Editing an antibody Fv against a VapC family toxin

The target is a bacterial VapC family toxin from a type II toxin-antitoxin system: MGRVYQVTAYLADTHVLIWALDGSDELSEQHTAILNSDALIFVSIASLWEIAIKTALGKLEAPPRLNEKIESAGFSILPIELAHIEALKDLPQHHRDPFDRLLIAQAKTVGLTILTADRQLKRYTVDIA

The starting Fv (H: heavy, L: light, target residues unprefixed, each chain numbered sequentially): VH: QVQLQESGPGLVKPSETLSLTCTVSGFITRAIELHWVRQAPGKGLEWLGVIHNPESTHYNTPFTSRLTISVDTSKNQFSLKLSSVTAADTAVYYCARIGEWGLYHWGQGTLVTVSS VL: EIVLTQSPDFQSVTPKEKVTITCRASQSVGNDLHWYQQKPDQSPKLLIKHASSLISGIPSRFSGSGSGTDFTLTINSLEAEDAATYYCQQDESAINTFGQGTKLEIK

Predicted complex (target, then binder):
Amino acid sequence: MGRVYQVTAYLADTHVLIWALDGSDELSEQHTAILNSDALIFVSIASLWEIAIKTALGKLEAPPRLNEKIESAGFSILPIELAHIEALKDLPQHHRDPFDRLLIAQAKTVGLTILTADRQLKRYTVDIA
Amino acid sequence: QVQLQESGPGLVKPSETLSLTCTVSGFITRAIELHWVRQAPGKGLEWLGVIHNPESTHYNTPFTSRLTISVDTSKNQFSLKLSSVTAADTAVYYCARIGEWGLYHWGQGTLVTVSS
Amino acid sequence: EIVLTQSPDFQSVTPKEKVTITCRASQSVGNDLHWYQQKPDQSPKLLIKHASSLISGIPSRFSGSGSGTDFTLTINSLEAEDAATYYCQQDESAINTFGQGTKLEIK
Repeated sequence: MGRVYQVTAYLADTHVLIWALDGSDELSEQHTAILNSDALIFVSIASLWEIAIKTALGKLEAPPRLNEKIESAGFSILPIELAHIEALKDLPQHHRDPFDRLLIAQAKTVGLTILTADRQLKRYTVDIA
Repeated sequence: QVQLQESGPGLVKPSETLSLTCTVSGFITRAIELHWVRQAPGKGLEWLGVIHNPESTHYNTPFTSRLTISVDTSKNQFSLKLSSVTAADTAVYYCARIGEWGLYHWGQGTLVTVSS
Repeated sequence: EIVLTQSPDFQSVTPKEKVTITCRASQSVGNDLHWYQQKPDQSPKLLIKHASSLISGIPSRFSGSGSGTDFTLTINSLEAEDAATYYCQQDESAINTFGQGTKLEIK
């Protein structure tokens, strides 16, 4: 009787995470529908790292208890593993920042569909939504 | 656009339960952090509580024994119930989404009067 | 519980003057201090988040400063439309609190 039900799993990029937690109209109808579904949605440690760096530079104001808010919202935090780092070496150089490149490597390695508004990610062999 | 609207009876008798609904459009249900705030006539803002999901709520200390905040995620409807009300609970009640990065949404508020 | 104490409670001011409102927290809230404006019969309106970040669409005459326990809202060159009650709010704690409010009136 063992049946594995395959569920599409997603990795939200940093902008989608911020827009979701902020309630921004910048989220597309498609992303809103996916985020309101029962789908498994990951947020990478890379995105938390990017937010921390931008906050330290004064370019962004991080809310208090961000990790708790992410988890309370039902997102799963995706750690960075050595396999993800190794996958970076094989990515084409399409003029992407290091955070986006790591997200792509994680999505390819884990088998996740990236939630993003960035059309440039279509240039990679990774599922985009 | 995200919109919040409070609704419920405008008059509640002392000792009864005040019950309000906040209907939210455009929010991502799993990611909603919704607050309830009230303001007695001529007084300041008083934070009542917050809900992140059906199992994660925080209440202001004076209200922990009387206040329940809940959500029906299938309808994007949030509820506030305040039991054993007195005239001191007469106030305008707001629901609010206070954005983490500067985006915010407040309802217009609804006046609830506690009177015989 | 983190208590926020505003000063002054009330101030009558002349247009074009500089106005300063303070908010003191009973314990450190880092930069998790926000300022709201409320006009009569209206919902509160966020002016400044995280102590000093001006919200889009708010006039540049509004500014905020401070961190930890002592915070200031400044209105440079007050305009008649700025007559309102101002509140500070902290969300460093899961239990949020508001200051008692500062009412500004025009002379």

None of these antibodies was made or assayed; all structures and binding effects are computed.

Candidate 1. H:L103 in CDR-H3 rests against D22, G23 and S24, hydrogen-bonding to D22 through its backbone. L:D32 in CDR-L1 contacts P64. What do H:L103->I and L:D32->E do? Prediction: They are expected to hurt. The complex cannot be modelled reliably, so contacts cannot explain why these conservative edits fare poorly. The starting design is retained.

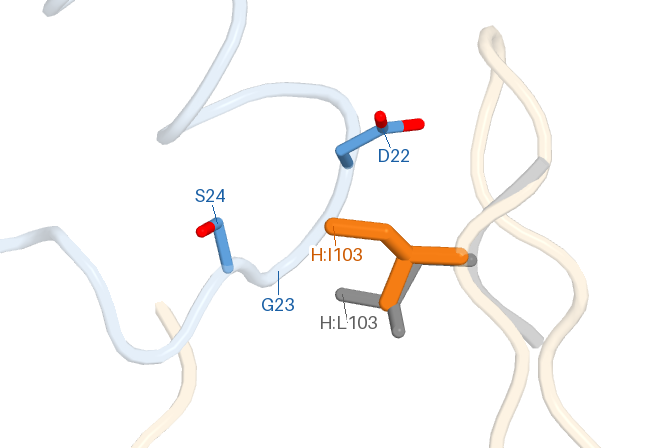
H:L103->I beside D22, G23 and S24, with the old side chain gray, the new one orange and target residues blue. Dashes in these pictures mark polar contacts in a single prediction; the discussion ignores those that don't recur across predictions.

Candidate 2. In CDR-H3, H:W101 nestles among I18, L21, D22, P63 and L66 and hydrogen-bonds to D22 and E61, while H:G102 grazes D22. How do H:W101->L and H:G102->R fare? Prediction: This is a poorer predicted binder and is dropped. Its placement is uncertain. Leucine may underfill the tryptophan's largely hydrophobic site, or arginine may crowd the loop.

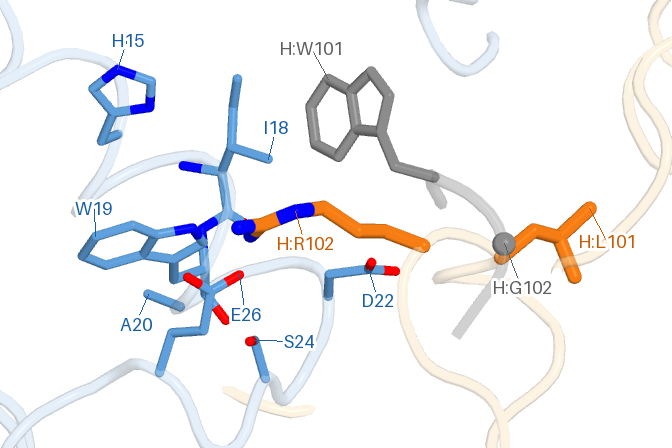
H:W101->L and H:G102->R laid onto the earlier pose, near I18, W19 and D22.

Candidate 3. H:E33 in CDR-H1 just reaches K69, and L:H50 in CDR-L2 lies against E61. What follows from H:E33->R and L:H50->K? Prediction: The pair is predicted to be harmful and is set aside. No dependable structure emerges, though arginine near K69 could bring charge repulsion.

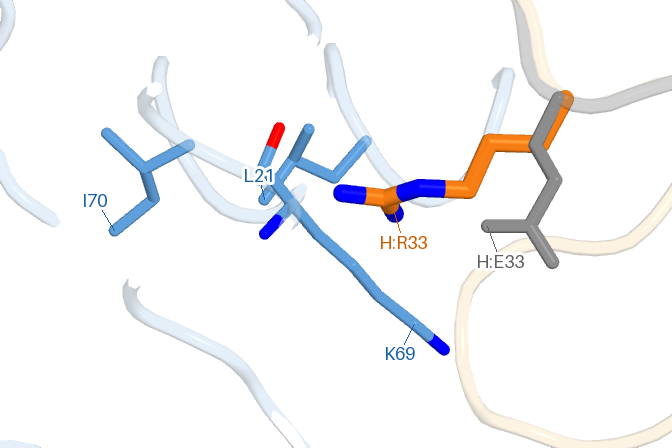
H:E33->R laid onto the earlier pose, near L21, K69 and I70.

Candidate 4. H:I28 in CDR-H1 contacts A20, L27 and L35, and H:S56 in CDR-H2 brushes S72. What about H:I28->T with H:S56->N? Prediction: This far better predicted binder becomes the best design so far. H:T28 takes over a backbone hydrogen bond to N36 from H:T29, while H:N56 still only brushes S72. Framework residue L:K49 gains a salt bridge with E61 and L:A94 meets R65, although CDR-H3 loses some contacts. The interface may have resettled as a whole; neither edit can be credited alone.

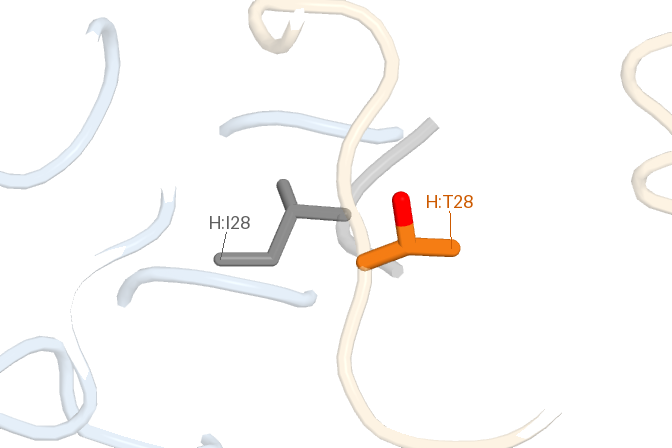
H:I28->T with the old binder laid onto the new pose and no target residue close enough to draw.

Candidate 5. H:H52 in CDR-H2 touches S72, and L:D32 touches P64. How does binding respond to H:H52->L and L:D32->Y? Prediction: The pair is expected to help, and this becomes the best design so far. H:L52 spans E68 and S72, L:Y32 covers P63 and P64, and H:T29 regains its bond to N36. Aromatic rings stack well on prolines, so broader packing at either edited site could be responsible.

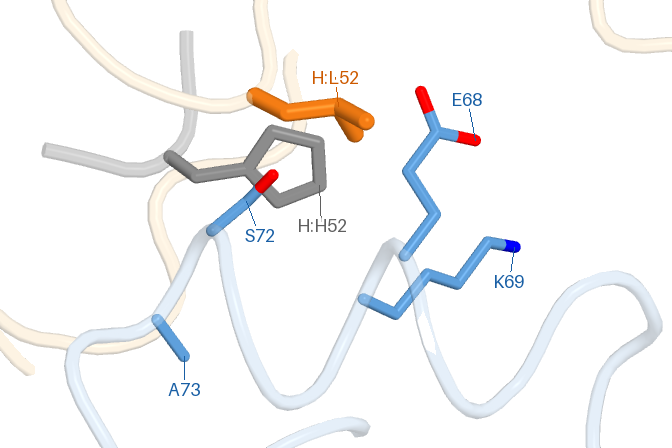
H:H52->L near E68, K69, S72 and A73.

Candidate 6. H:T28 now only skims T32 and N36, as H:I98 in CDR-H3 does L21 and D22. What comes of H:T28->V and H:I98->V? Prediction: They are predicted to be harmless but are not kept. H:V28 bonds to N36 through its backbone, which needs no particular side chain, and H:V98 remains marginal.

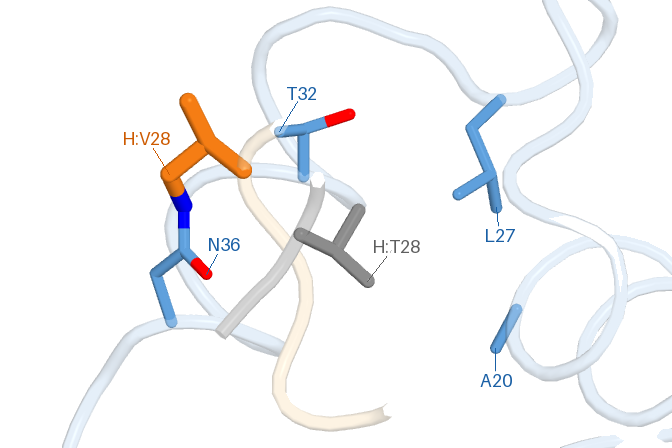
H:T28->V near A20, L27, T32 and N36.

Candidate 7. The backbone of H:T29 in CDR-H1 bonds to N36, and H:G99 in CDR-H3 grazes D22. What is the effect of H:T29->V and H:G99->K? Prediction: Little change is expected, and neither is adopted. H:V29 loses the bond, while H:K99 forms a salt bridge with D25. These may offset each other, or both may matter little.

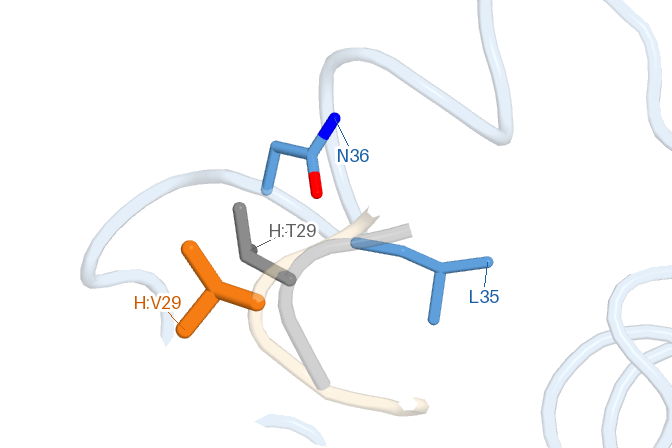
H:T29->V beside L35 and N36.

Candidate 8. In the best design so far, H:N56 hydrogen-bonds to E68 and S72, while H:R97 in CDR-H3 has no lasting target contact. How do H:N56->G and H:R97->K compare? Prediction: This is a comparable predicted binder, not carried forward. Neither new residue engages the target, but H:H58 settles against E68, perhaps compensating for the lost bonds.

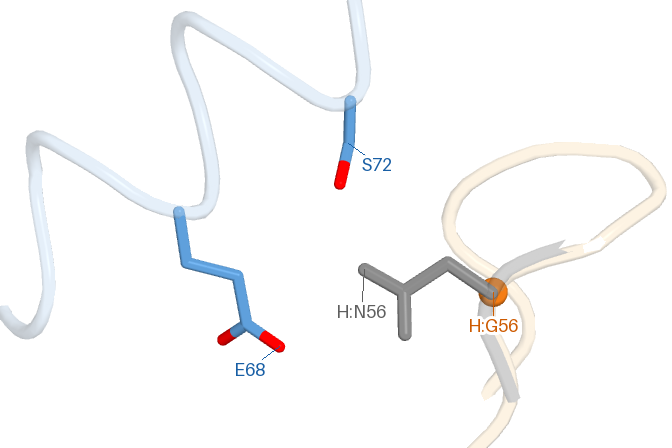
H:N56->G beside E68 and S72.

Candidate 9. H:G99 hardly meets D22, whereas L:Y32 covers P63 and P64. What happens with H:G99->N and L:Y32->I? Prediction: Modelled binding holds level, so the best design so far stands. H:N99 bonds to the backbone of D22 and G23, and L:I32 keeps only P64. L:D91 trades P64 packing for a salt bridge with R65, while CDR-H1 loses some contacts. New polar interactions may balance reduced packing.

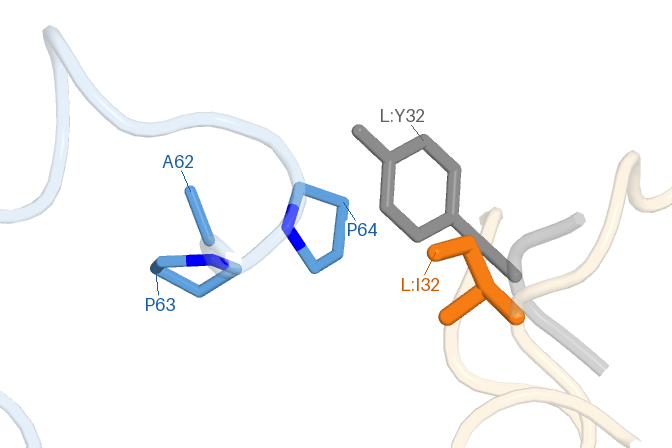
L:Y32->I near A62, P63 and P64.

Candidate 10. H:T28 skims T32 and N36, and the backbone of L:E92 in CDR-L3 bonds to R65. What do H:T28->I and L:E92->Y bring? Prediction: They are expected neither to help nor to hurt, and are left out. H:I28 touches G23, and L:Y92 preserves the backbone bond. Since isoleucine is tolerated here, threonine alone may not explain candidate 4.

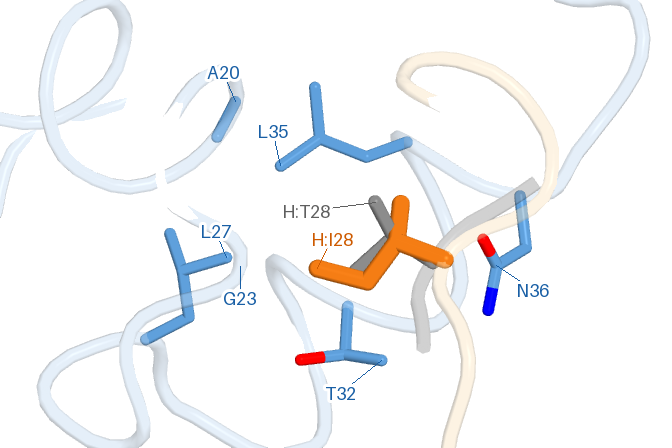
H:T28->I near A20, G23, L27 and L35.

Candidate 11. H:N53 in CDR-H2 lies against S72 and bonds to its backbone, while L:E92 bonds to R65. What results from H:N53->H and L:E92->I? Prediction: The pair is predicted to be harmless and is not retained. H:H53 keeps the packing without the hydrogen bond, suggesting that bond is dispensable. L:I92 still holds R65 through its backbone.

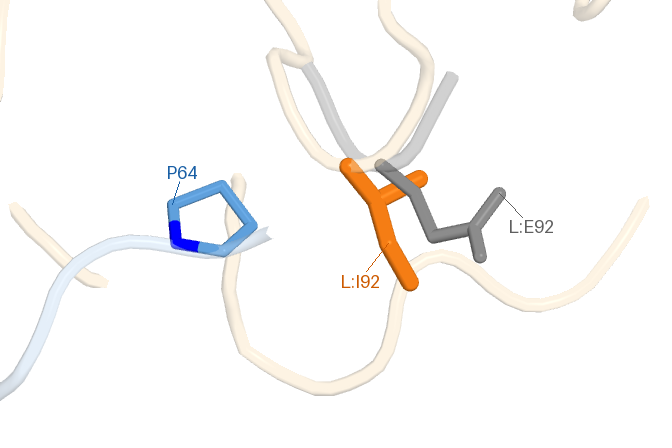
L:E92->I beside P64.

Candidate 12. H:H58 in CDR-H2 hydrogen-bonds to E68, and L:N96 in CDR-L3 just reaches R65. How do H:H58->R and L:N96->L fare? Prediction: They are expected to hurt greatly and are discarded. H:R58 forms a salt bridge with E68, but H:L52 loses its packing there and H:N56 its hydrogen bond. L:L96 makes no stable contact, and H:E33 switches its salt bridge from K69 to R65. Either edit might disrupt this polar network.

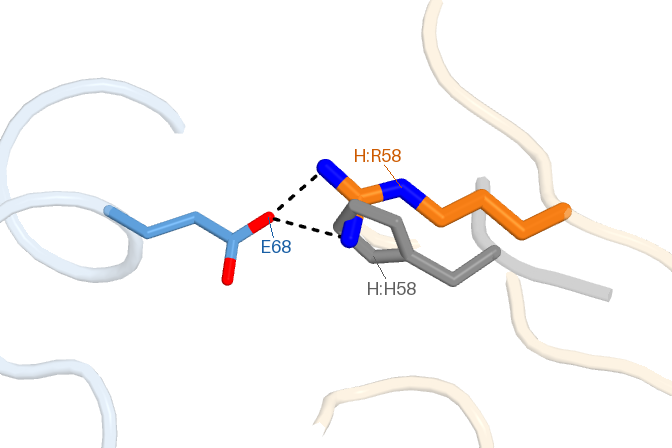
H:H58->R beside E68.

Candidate 13. H:L52 spans E68 and S72, and H:N53 touches and hydrogen-bonds to S72. What follows from H:L52->N and H:N53->H? Prediction: A poorer predicted binder results and is dropped. H:N52 scarcely reaches S72, H:H53 keeps only its packing, and H:N56 loses its bond to E68. Because candidate 11 tolerates H:H53, losing leucine's nonpolar bulk is the likelier cause.

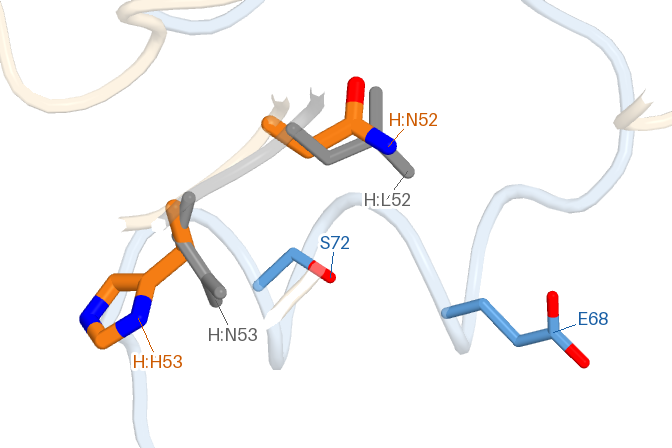
H:L52->N and H:N53->H beside E68 and S72.

Candidate 14. H:A31 in CDR-H1 contacts L21, and H:H58 bonds to E68. What about H:A31->Y with H:H58->R? Prediction: Computed binding is about the same, so neither is kept. H:Y31 extends to S72 and A73 and H:R58 pairs with E68, while H:T29 and H:R30 lose contacts. This points to L:N96->L as the problem in candidate 12, unless tyrosine masks a cost of arginine here.

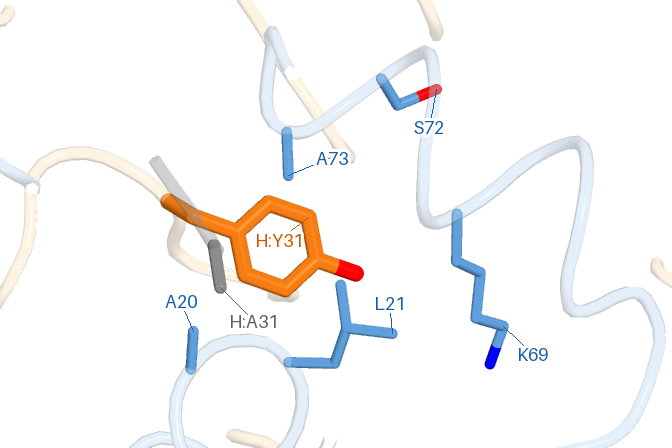
H:A31->Y near L21, K69, S72 and A73.

Candidate 15. H:I32 in CDR-H1 has no persistent target contact, and L:E92 bonds to R65. What do H:I32->L and L:E92->Y do? Prediction: They are predicted to be neutral and are not adopted. H:L32 stays off the target and L:Y92 retains the backbone bond, so the interface probably depends little on either side chain.

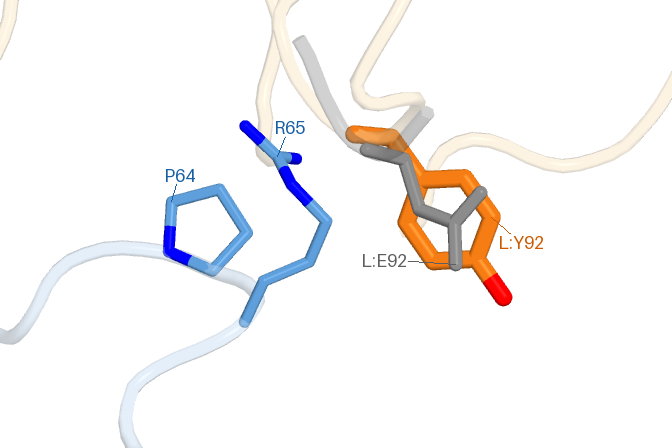
L:E92->Y beside P64 and R65.

Candidate 16. H:T28 lightly contacts T32 and N36, as H:G99 does D22. How do H:T28->V and H:G99->L compare? Prediction: This similar predicted binder does not replace the best design so far. H:L99 leans on D22, H:V28 makes no lasting contact, and H:T29 loses its N36 bond. Position H:99 seems to accommodate bulk without rewarding it.

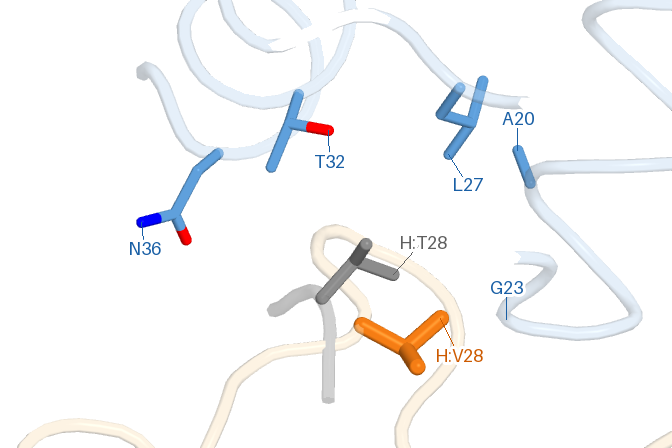
H:T28->V near G23, T32 and N36.

Candidate 17. H:T28 skims T32 and N36, while L:I55 in CDR-L2 does not engage the target. What comes of H:T28->V and L:I55->L? Prediction: No real change is expected, and neither is kept. H:V28 skims the same residues and L:L55 stays uninvolved, as seems reasonable for similarly sized replacements at the periphery.

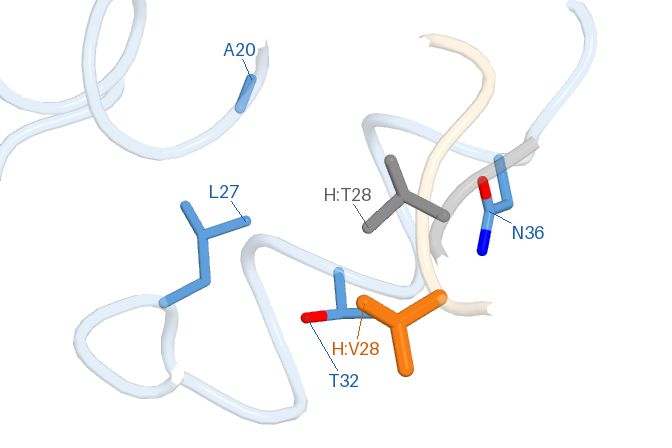
H:T28->V near A20, L27, T32 and N36.

The overall best is candidate 5, a far better predicted binder than the start, carrying H:I28->T, H:H52->L, H:S56->N and L:D32->Y: VH: QVQLQESGPGLVKPSETLSLTCTVSGFTTRAIELHWVRQAPGKGLEWLGVILNPENTHYNTPFTSRLTISVDTSKNQFSLKLSSVTAADTAVYYCARIGEWGLYHWGQGTLVTVSS VL: EIVLTQSPDFQSVTPKEKVTITCRASQSVGNYLHWYQQKPDQSPKLLIKHASSLISGIPSRFSGSGSGTDFTLTINSLEAEDAATYYCQQDESAINTFGQGTKLEIK

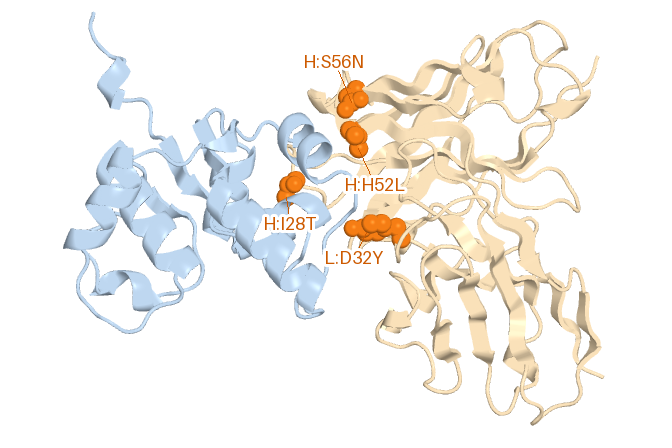
The final complex, with the target pale blue, the binder pale orange and side chains that differ from the start as orange spheres.

The predictions favor a large aromatic at H:101 against I18, L21 and P63, leucine's nonpolar bulk at H:52 against E68 and S72, and a side chain such as tyrosine or isoleucine at L:32 over P64. Around these, the modelled interface has H:R30 bonding to the backbone of L35, A39 and G74, acidic H:E33 facing K69, and basic L:K49 facing E61. Backbone bonds tie CDR-H3 to D22 and CDR-L3 to R65. Positions H:28, H:99 and L:92 accept varied side chains without predicted gain.

The predictions argue against shrinking H:W101 while enlarging H:G102, reversing the charge at H:33 alongside L:H50->K, and combining H:L103->I with L:D32->E. Asparagine at H:52 and leucine at L:96 are also probably best avoided. Because the edits come in pairs, these single-position preferences remain inferences, and a new salt bridge alone does not ensure better predicted binding.